Minibinder design against a clostridial protein arginine phosphatase

The starting design was an 88-residue helical minibinder, set against the low molecular weight protein arginine phosphatase from Clostridia.

Target sequence: MKTILFVCTGNTCRSSMAEAILISILKENNAAEKIKVISAGTGAFSGDHASPNSIKVMEEKGIDISGHRSTLLSRELIDEAAIILTMTQNHKRNVLRLAPDAAEKVFTLKEFSYGDDVDLNERNDILDPFGHSIEVYKSCRDEIEEALRRAWEKRYFKFCVE

Starting design: NEEEEIRRKYLVYYIRKFAEELGKEVPEDLEEKSEEELVKILAELLKDHPEQLLRIDADSVIQEKIAEAFERLVERGVSSELYEEFKQ

Backbone model:
């Protein structure tokens, strides 16, 4: 069983939502036992809950992340992962600073999900909703979901099931 | 403005989290302080832990301000007094 690791800064907003959204997609497709999904933060304070706004916007999608506890990114987690999906280019650089030998398996979520599609978003980053309104959190959630569903439909996770 | 308010929220968040991790106290009125004051408080809090700056993955404006405050603290050697002042 291969592991997918999502990375943001605090592991209380973007990457916690990404983890839960992918788990939900896997369940919808009877694949939840084939792929392990985890998340971490480059500057996480381990043991923190997901942010209240993240919990609320995920609840609106029927996904409960109130049990989420943040994890600080480590070499051990990077080594365990078959694929590492970061929310931003800066997060990707930070992963590679900690583990330069991981370059072949680290992508931003958007570059992974949109591949060679020339119709990319203005930026490859999923921007931090921290400090913004709940509508920004909803927009962030939906942007993450759209990317993950595209990656699933395009079979970009196929290496994790073989 | 809105950008400054978001930066202040980042600074307050980091100050509280690092202070908790380090077992240190923070001023009661932390959220009422200016961005400049918050940067100085965070820099003072992390003066003996410069590697922790790598965990602050905020926009470049915050990182530049923190690095600048760190540089000033090293040059002046005035860290505990500044933190005490902001606690009031």
């Amino acid at each position: 069983m291969k592991t997918i690791l999502f990375v943001c800064t605090g592991n209380t907003c973007r990457s916690s939502m990404a983890e839960a959204i992918l788990i939900s997609i896997l369940k919808e497709n009877n694949a939840a036992e084939k792929i392990k999904v985890i998340s971490a933060g480059t500057g996480a304070f381990s043991g923190d809950h997901a942010s209240p706004n993240s919990i609320k916007v995920m609840e609106e999608k029927g996904i409960d992340i109130s049990g989420h506890r943040s994890t600080l990114l480590s070499r051990e987690l990077i080594d365990e992962a078959a694929i590492i999906l970061t929310m931003t280019q800066n997060h990707k650089r930070n992963v590679l600073r900690l583990a330069p030998d991981a370059a072949e398996k680290v992508f931003t979520l958007k570059e992974f999900s949109y591949g060679d599609d020339v119709d990319l978003n203005e930026r490859n980053d999923i921007l931090d909703p921290f400090g913004h309104s709940i509508e920004v959190y909803k927009s962030c959630r939906d942007e993450i979901e759209e990317a993950l569903r595209r990656a699933w439909e395009k079979r970009y996770f196929k290496f994790c099931v073989e | 403005n809105e950008e400054e308010e978001i930066r202040r929220k980042y600074l307050v968040y980091y100050i509280r989290k690092f202070a908790e991790e380090l077992g240190k106290e923070v001023p009661e009125d932390l959220e009422e302080k200016s961005e400049e004051e918050l940067v100085k408080i965070l820099a003072e809090l992390l003066k003996d832990h410069p590697e922790q700056l790598l965990r602050i993955d905020a926009d470049s404006v915050i990182q530049e301000k923190i690095a600048e405050a760190f540089e000033r603290l090293v040059e002046r050697g005035v860290s505990s007094e500044l933190y005490e002042e902001f606690k009031q």

All structures and binding effects described here came from a predictive model, and none from an experiment.

The binder's first helix lay across loops of the target. Its Ile6, Lys9 and Tyr10 met the target loop running from Asp128 to His132, while its Tyr13, Tyr14, Lys17, Phe18 and Glu21 gathered around target Phe45. Binder Arg55, in the third helix, also reached the Phe45 loop, and binder Asp57, in the loop after that helix, hydrogen-bonded to target Thr9, Asn90 and His91. Each round mutated the incumbent, meaning the best design so far, and was judged against it.

1. Glutamate was put in place of binder Tyr14, which had rested against target Phe45. The mutation was predicted to be strongly deleterious and was dropped. The model could not place the variant with confidence. A negative charge was probably unwelcome beside the nonpolar ring.

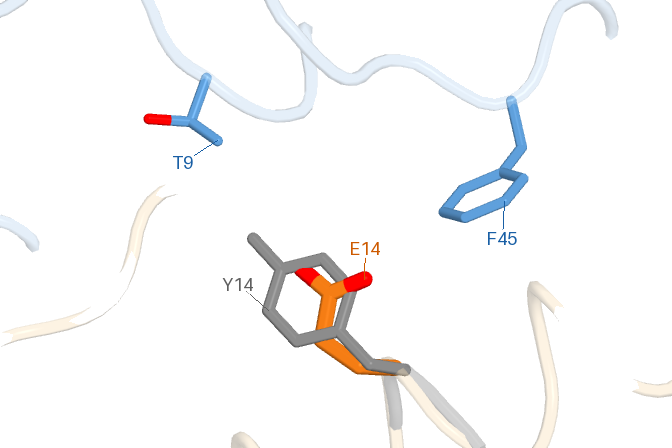
Glutamate in place of Tyr14, overlaid on the earlier pose near target Thr9 and Phe45, with the old side chain gray, the new one orange and target residues blue. Each close-up shows one of several predicted models, with close polar atoms joined by dashes; some don't hold up in repeat predictions, and the text doesn't count them.

2. The first helix received histidine in place of Ile6 and glutamate in place of both Tyr10 and Tyr13. Ile6 had touched target Gly131 and His132, Tyr10 had hydrogen-bonded to target Asp128 and touched Phe130, and Tyr13 had spanned target Phe45 and Phe130. Predicted binding was greatly reduced, and no reliable arrangement emerged. Glutamate at position 10 may have repelled Asp128, but the three effects could not be separated.

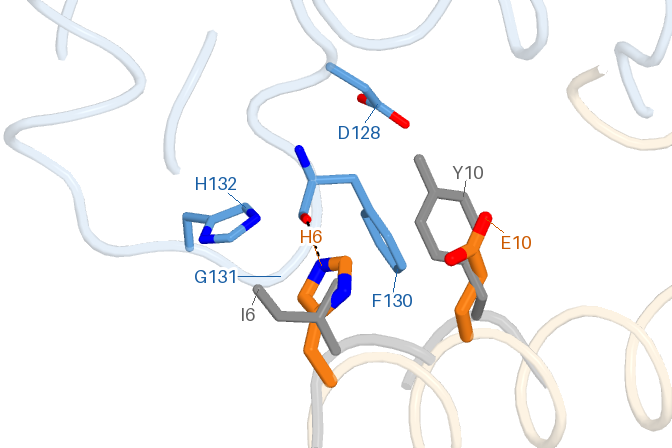
Histidine in place of Ile6 and glutamate in place of Tyr10, with target Asp128, Phe130, Gly131 and His132.

3. Serine was tried in place of binder Tyr10, the partner of target Asp128 and Phe130. This was predicted to be neutral, and the incumbent stayed. Serine still touched Phe130 but made no hydrogen bond to Asp128, suggesting that neither that bond nor the tyrosine ring was essential.

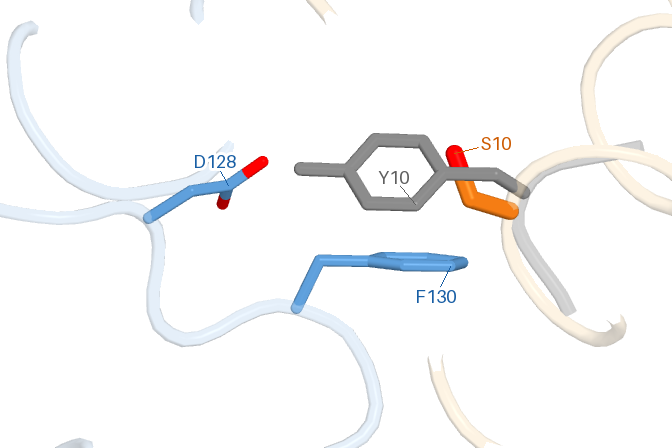
Serine in place of Tyr10, with target Asp128 and Phe130.

4. The binder took tryptophan in place of both Tyr13 and Lys17, and threonine in place of Asp57. Tyr13 had touched target Phe45 and Phe130, Lys17 had lain on Phe45 while forming a salt bridge with target Asp48, and Asp57 had bonded to target Thr9, Asn90 and His91. The variant was far less likely to bind, by the model, and its position was uncertain. Crowding by the large rings or loss of the salt bridge could have been responsible.

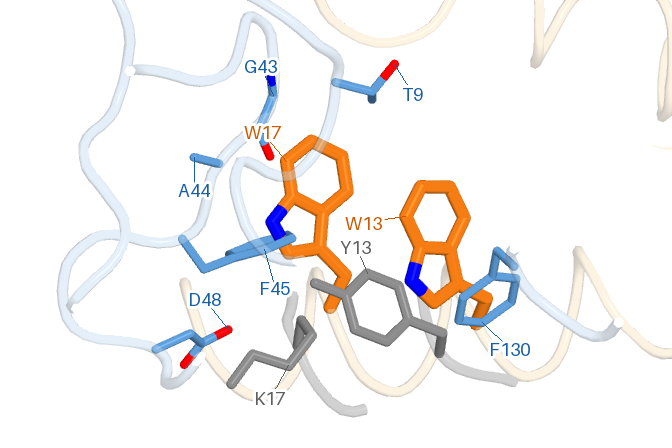
Tryptophan in place of Tyr13 and Lys17, overlaid on the earlier pose near target Phe45, Asp48 and Phe130.

5. Asparagine in place of binder Lys9 came with valine in place of Lys17. The first lysine had hydrogen-bonded to the backbone of target Gly131, and the second had engaged target Phe45 and Asp48. The pair was far inferior by the score and gave no dependable complex. Both mutations removed a positive charge and shortened a side chain, and either might have mattered.

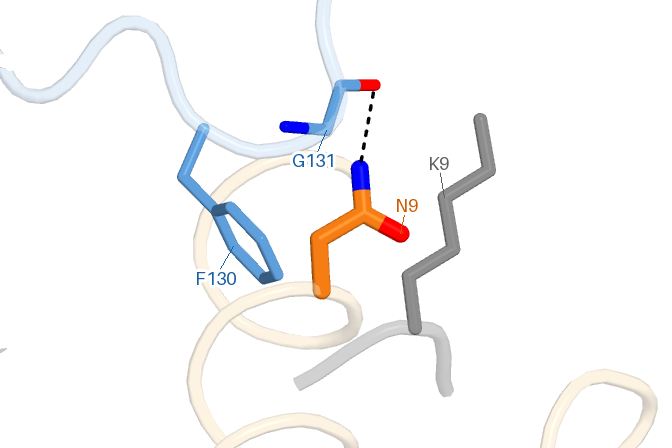
Asparagine in place of Lys9, with target Phe130 and Gly131.

6. Glutamine went in place of binder Glu21, which had leaned on target Phe45. Predicted binding was essentially unchanged, and the mutation was not kept. Glutamine only grazed the ring, so neither the charge nor close contact seemed important here.

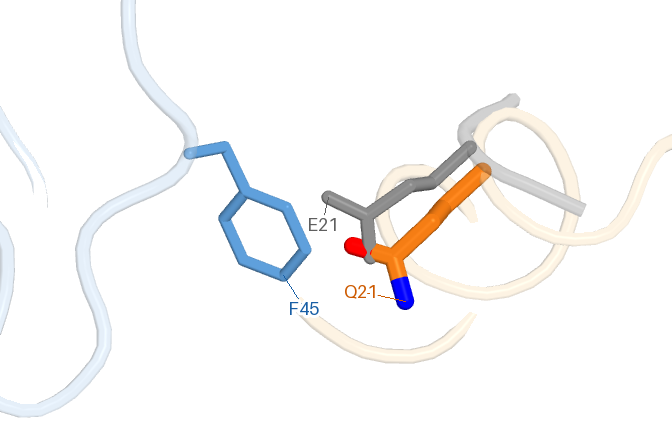
Glutamine in place of Glu21, with target Phe45.

7. Leucine in place of binder Lys17 was the sole mutation, at the contact with target Phe45 and Asp48. The variant was predicted to bind much more weakly, and the model found no convincing placement. Lysine can lay its hydrocarbon stem on a ring while its charged tip pairs with a carboxylate. Leucine offers only hydrocarbon, which suggested that the salt bridge mattered.

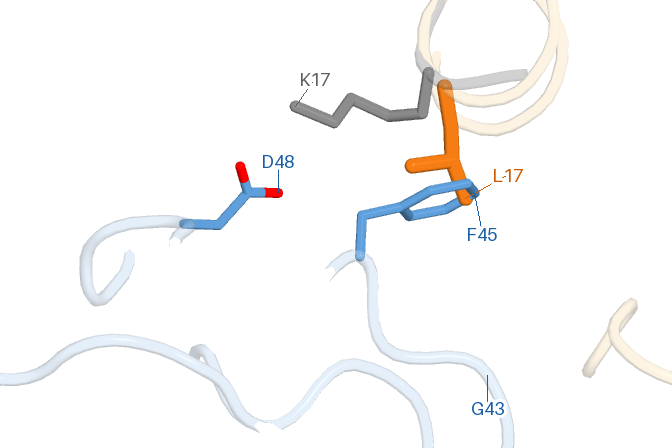
Leucine in place of Lys17, overlaid on the earlier pose near target Gly43, Phe45 and Asp48.

8. The binder received aspartate in place of Glu2, lysine in place of Tyr10 and glutamine in place of Val61. Glu2 had brushed target His132, Tyr10 had engaged target Asp128 and Phe130, and Val61, in a loop, had lacked a consistent partner. The combination was predicted to be beneficial and became the incumbent. Lys10 formed a salt bridge with Asp128 and still lay against Phe130, while Asp2 and Gln61 made no lasting contact. Hydrogen bonds from binder Lys9 to target Gly131 and from binder Asp57 to target Asn90 were lost. The new charge pair was the likeliest cause of the gain, although it was never tested alone.

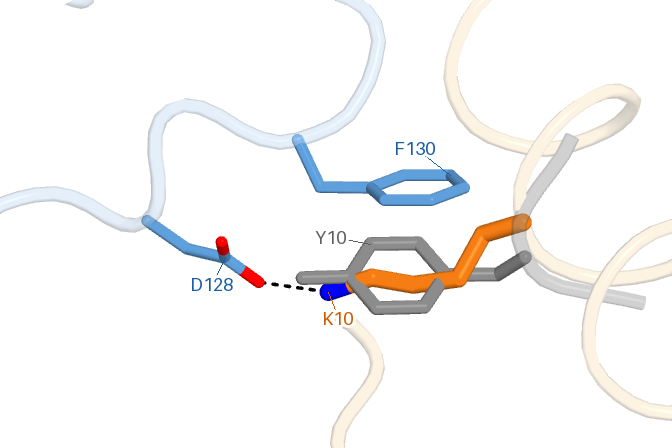
Lysine in place of Tyr10, with target Asp128 and Phe130.

9. Valine in place of binder Ile6 was paired with leucine in place of Phe18. The old residues had touched target His132 and Phe45, respectively. Predicted binding was reduced, and the pair was discarded. Both new residues kept those partners, and binder Val6 and Lys9 reached target Gly131, but binder Tyr14 lost contact with Phe45. Smaller side chains may have loosened the fit.

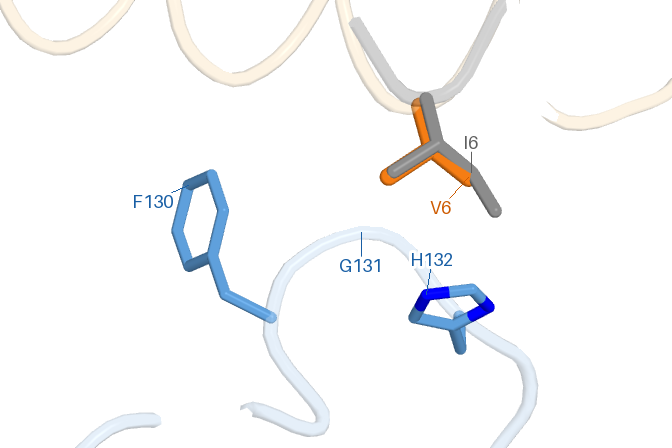
Valine in place of Ile6, with target Phe130, Gly131 and His132.

10. Glutamine was put in place of binder Tyr14, a neighbor of target Phe45. The variant was about level by the score, and tyrosine stayed. Glutamine scarcely reached the ring, while binder Arg55 gained contact with target Leu72 and binder Asp57 lost its hydrogen bond to target Thr9. Tolerance of this uncharged counterpart of glutamate pointed to charge as the trouble in round 1, though the incumbents differed.

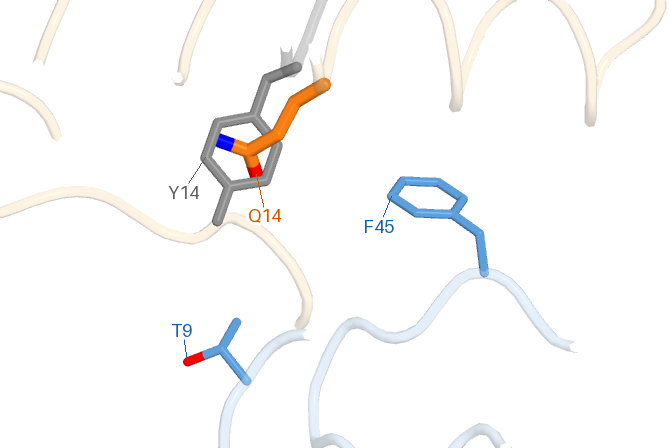
Glutamine in place of Tyr14, with target Thr9 and Phe45.

11. Asparagine went in place of binder Ile6, which had sat against target His132. The mutation was predicted to be deleterious and was dropped. Asparagine traded that contact for a hydrogen bond to the backbone of target Phe130, and binder Lys9 regained its bond to target Gly131. Polar groups must shed water to form such bonds, so these probably did not repay the lost nonpolar contact.

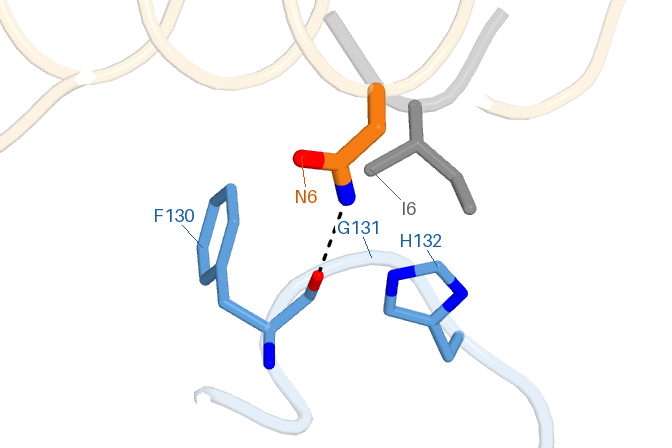
Asparagine in place of Ile6, with target Phe130, Gly131 and His132.

12. Isoleucine was tried in place of binder Asp57. In the incumbent, this loop residue hydrogen-bonded to target Thr9, formed a salt bridge with target Arg14 and lay near the like charge of target Asp128. The variant was predicted to bind more tightly and became the incumbent. Isoleucine only skimmed target Asn94 and Arg97. However, the backbone of binder Arg55 gained hydrogen bonds to target Thr42 and Gly43, as that residue gave up its packing against Gly43 and Phe45, and binder Ala58 settled on target Asn90. The benefit plausibly came from relieved repulsion and a reseated loop more than from isoleucine's own contacts.

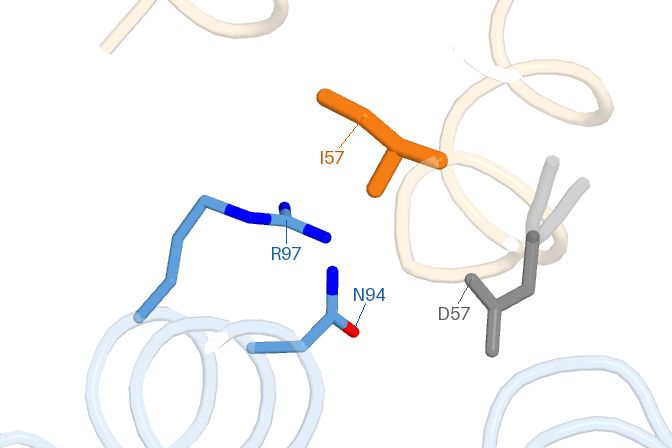
Isoleucine in place of Asp57, with the old binder overlaid on the new pose near target Asn94 and Arg97.

13. The binder took tryptophan in place of Lys10, glycine in place of Lys17 and threonine in place of Ala58. The lysines had paired with target Asp128 and Asp48 while lying on Phe130 and Phe45, and Ala58 had touched target Asn90, His91 and Asn94. The variant was far inferior by the score. The binder shifted, with Trp10 against target Thr9 and Phe130, Gly17 hardly reaching Phe45 and Thr58 out of steady contact. New contacts arose elsewhere, but they apparently could not offset the loss of both salt bridges and the backbone bonds of binder Arg55.

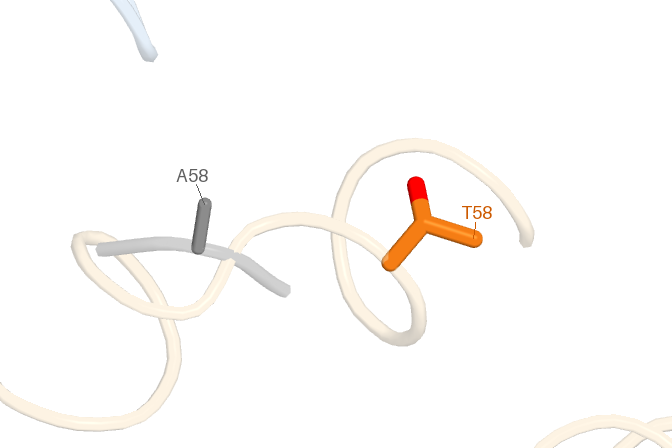
Threonine in place of Ala58, with the old binder overlaid on the new pose.

14. Asparagine in place of binder Ile6 came with tyrosine in place of both Lys17 and Gln61. Ile6 had touched target Gly131 and His132, Lys17 had engaged target Phe45 and Asp48, and Gln61 by now hydrogen-bonded to the backbone of target Asp128 and Phe130. Predicted binding was sharply reduced, with no trustworthy placement. This agreed with the single mutations at positions 6 and 17, and left the effect of Tyr61 unknown.

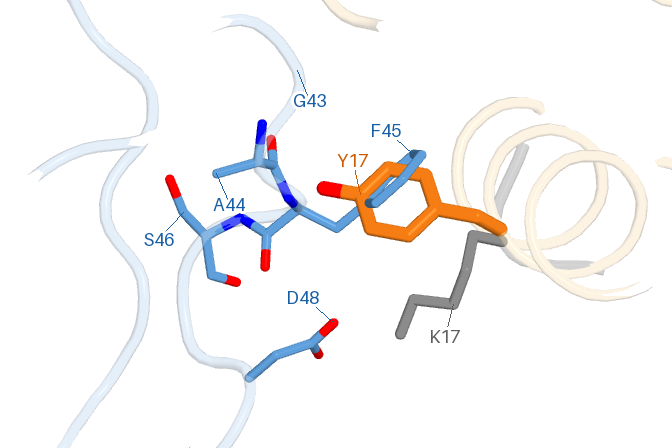
Tyrosine in place of Lys17, overlaid on the earlier pose near target Gly43, Phe45 and Asp48.

15. Valine went in place of both binder Ile6, beside target Gly131 and His132, and binder Phe18, beside target Phe45. The variant was much less likely to bind, by the model. Both valines kept those partners, and binder Tyr13 gained a hydrogen bond to target Asp48, but binder Arg55 reverted from its backbone bonds to its earlier packing and binder Ala58 left target Asn90. As in round 9, smaller side chains may have changed how the binder sat.

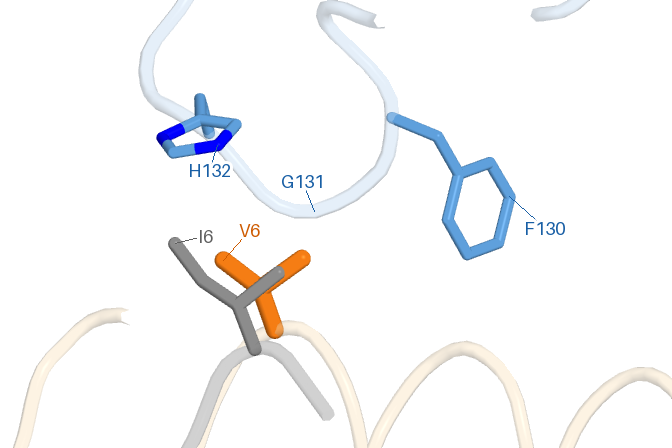
Valine in place of Ile6, with target Phe130, Gly131 and His132.

16. Phenylalanine was put in place of binder Tyr14, which had rested on target Phe45. The mutation was predicted to be strongly deleterious. The ring still met Phe45. Binder Arg55 lost its backbone bond to target Thr42 but gained packing against Gly43, and the backbone of binder Glu85 bonded to target Arg97. These changes did not explain so large an effect. Since glutamine had been tolerated and glutamate had not, the position may have favored an uncharged polar group.

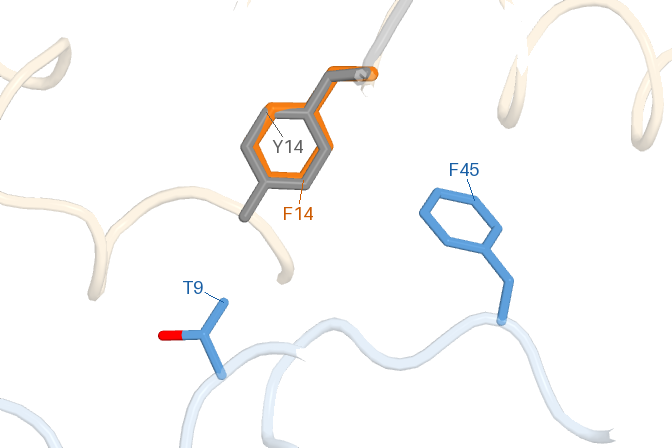
Phenylalanine in place of Tyr14, with target Thr9 and Phe45.

17. Leucine in place of binder Tyr13 was combined with valine in place of Ala69. Tyr13 had touched target Phe130, whereas Ala69, in the fourth helix, had no regular target partner. Predicted binding was improved, and both mutations were kept. Leu13 stayed against Phe130, binder Lys9 joined it there, and Val69 remained off the interface. Leucine may have fitted the ring more snugly, or valine may have acted within the binder.

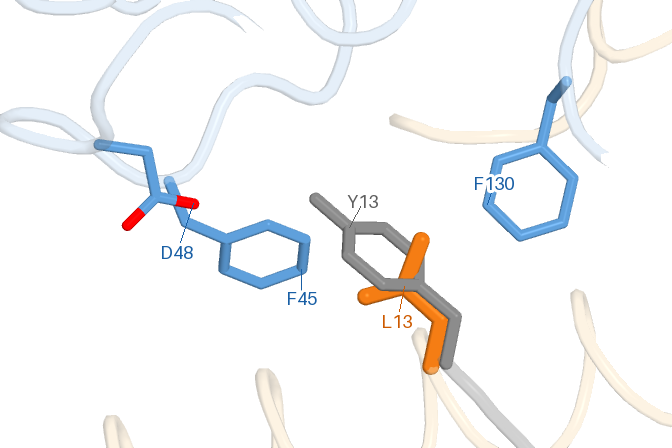
Leucine in place of Tyr13, with target Phe45, Asp48 and Phe130.

The design from round 17 was the best overall. It carried Asp2, Lys10, Leu13, Ile57, Gln61 and Val69, was far superior to the start by the score, and had a confidently predicted interface.

Final design: NDEEEIRRKKLVLYIRKFAEELGKEVPEDLEEKSEEELVKILAELLKDHPEQLLRIIADSQIQEKIAEVFERLVERGVSSELYEEFKQ

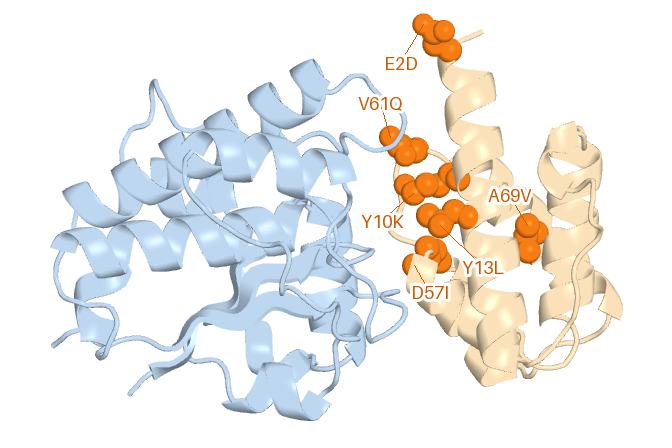
The whole final complex, with the target pale blue, the binder pale orange and side chains that differ from the start as orange spheres.

The predictions favored a first helix that served two similar target patches, each a phenylalanine near an aspartate. Binder Lys17 matched target Phe45 and Asp48, and binder Lys10 matched target Phe130 and Asp128. The case for Lys17 was firmer, since every variant lacking it fared far worse. Around these lysines, the model preferred isoleucine at binder position 6 and tyrosine at 14, where glutamine was also tolerated. Leucine at 13 and phenylalanine at 18 were supported only by combined mutations.

Beyond that helix, the predictions favored isoleucine over aspartate at binder position 57. In the resulting arrangement, the backbone of binder Arg55 bonded to target Thr42 and Gly43, the small Ala58 fitted against target Asn90 and His91, and the amide-bearing Gln61 bonded to the backbone of target Asp128 and Phe130. The predictions weighed against glutamate or phenylalanine at binder position 14, asparagine at 6, shrinking 6 and 18 together, and giving up the lysine at 17.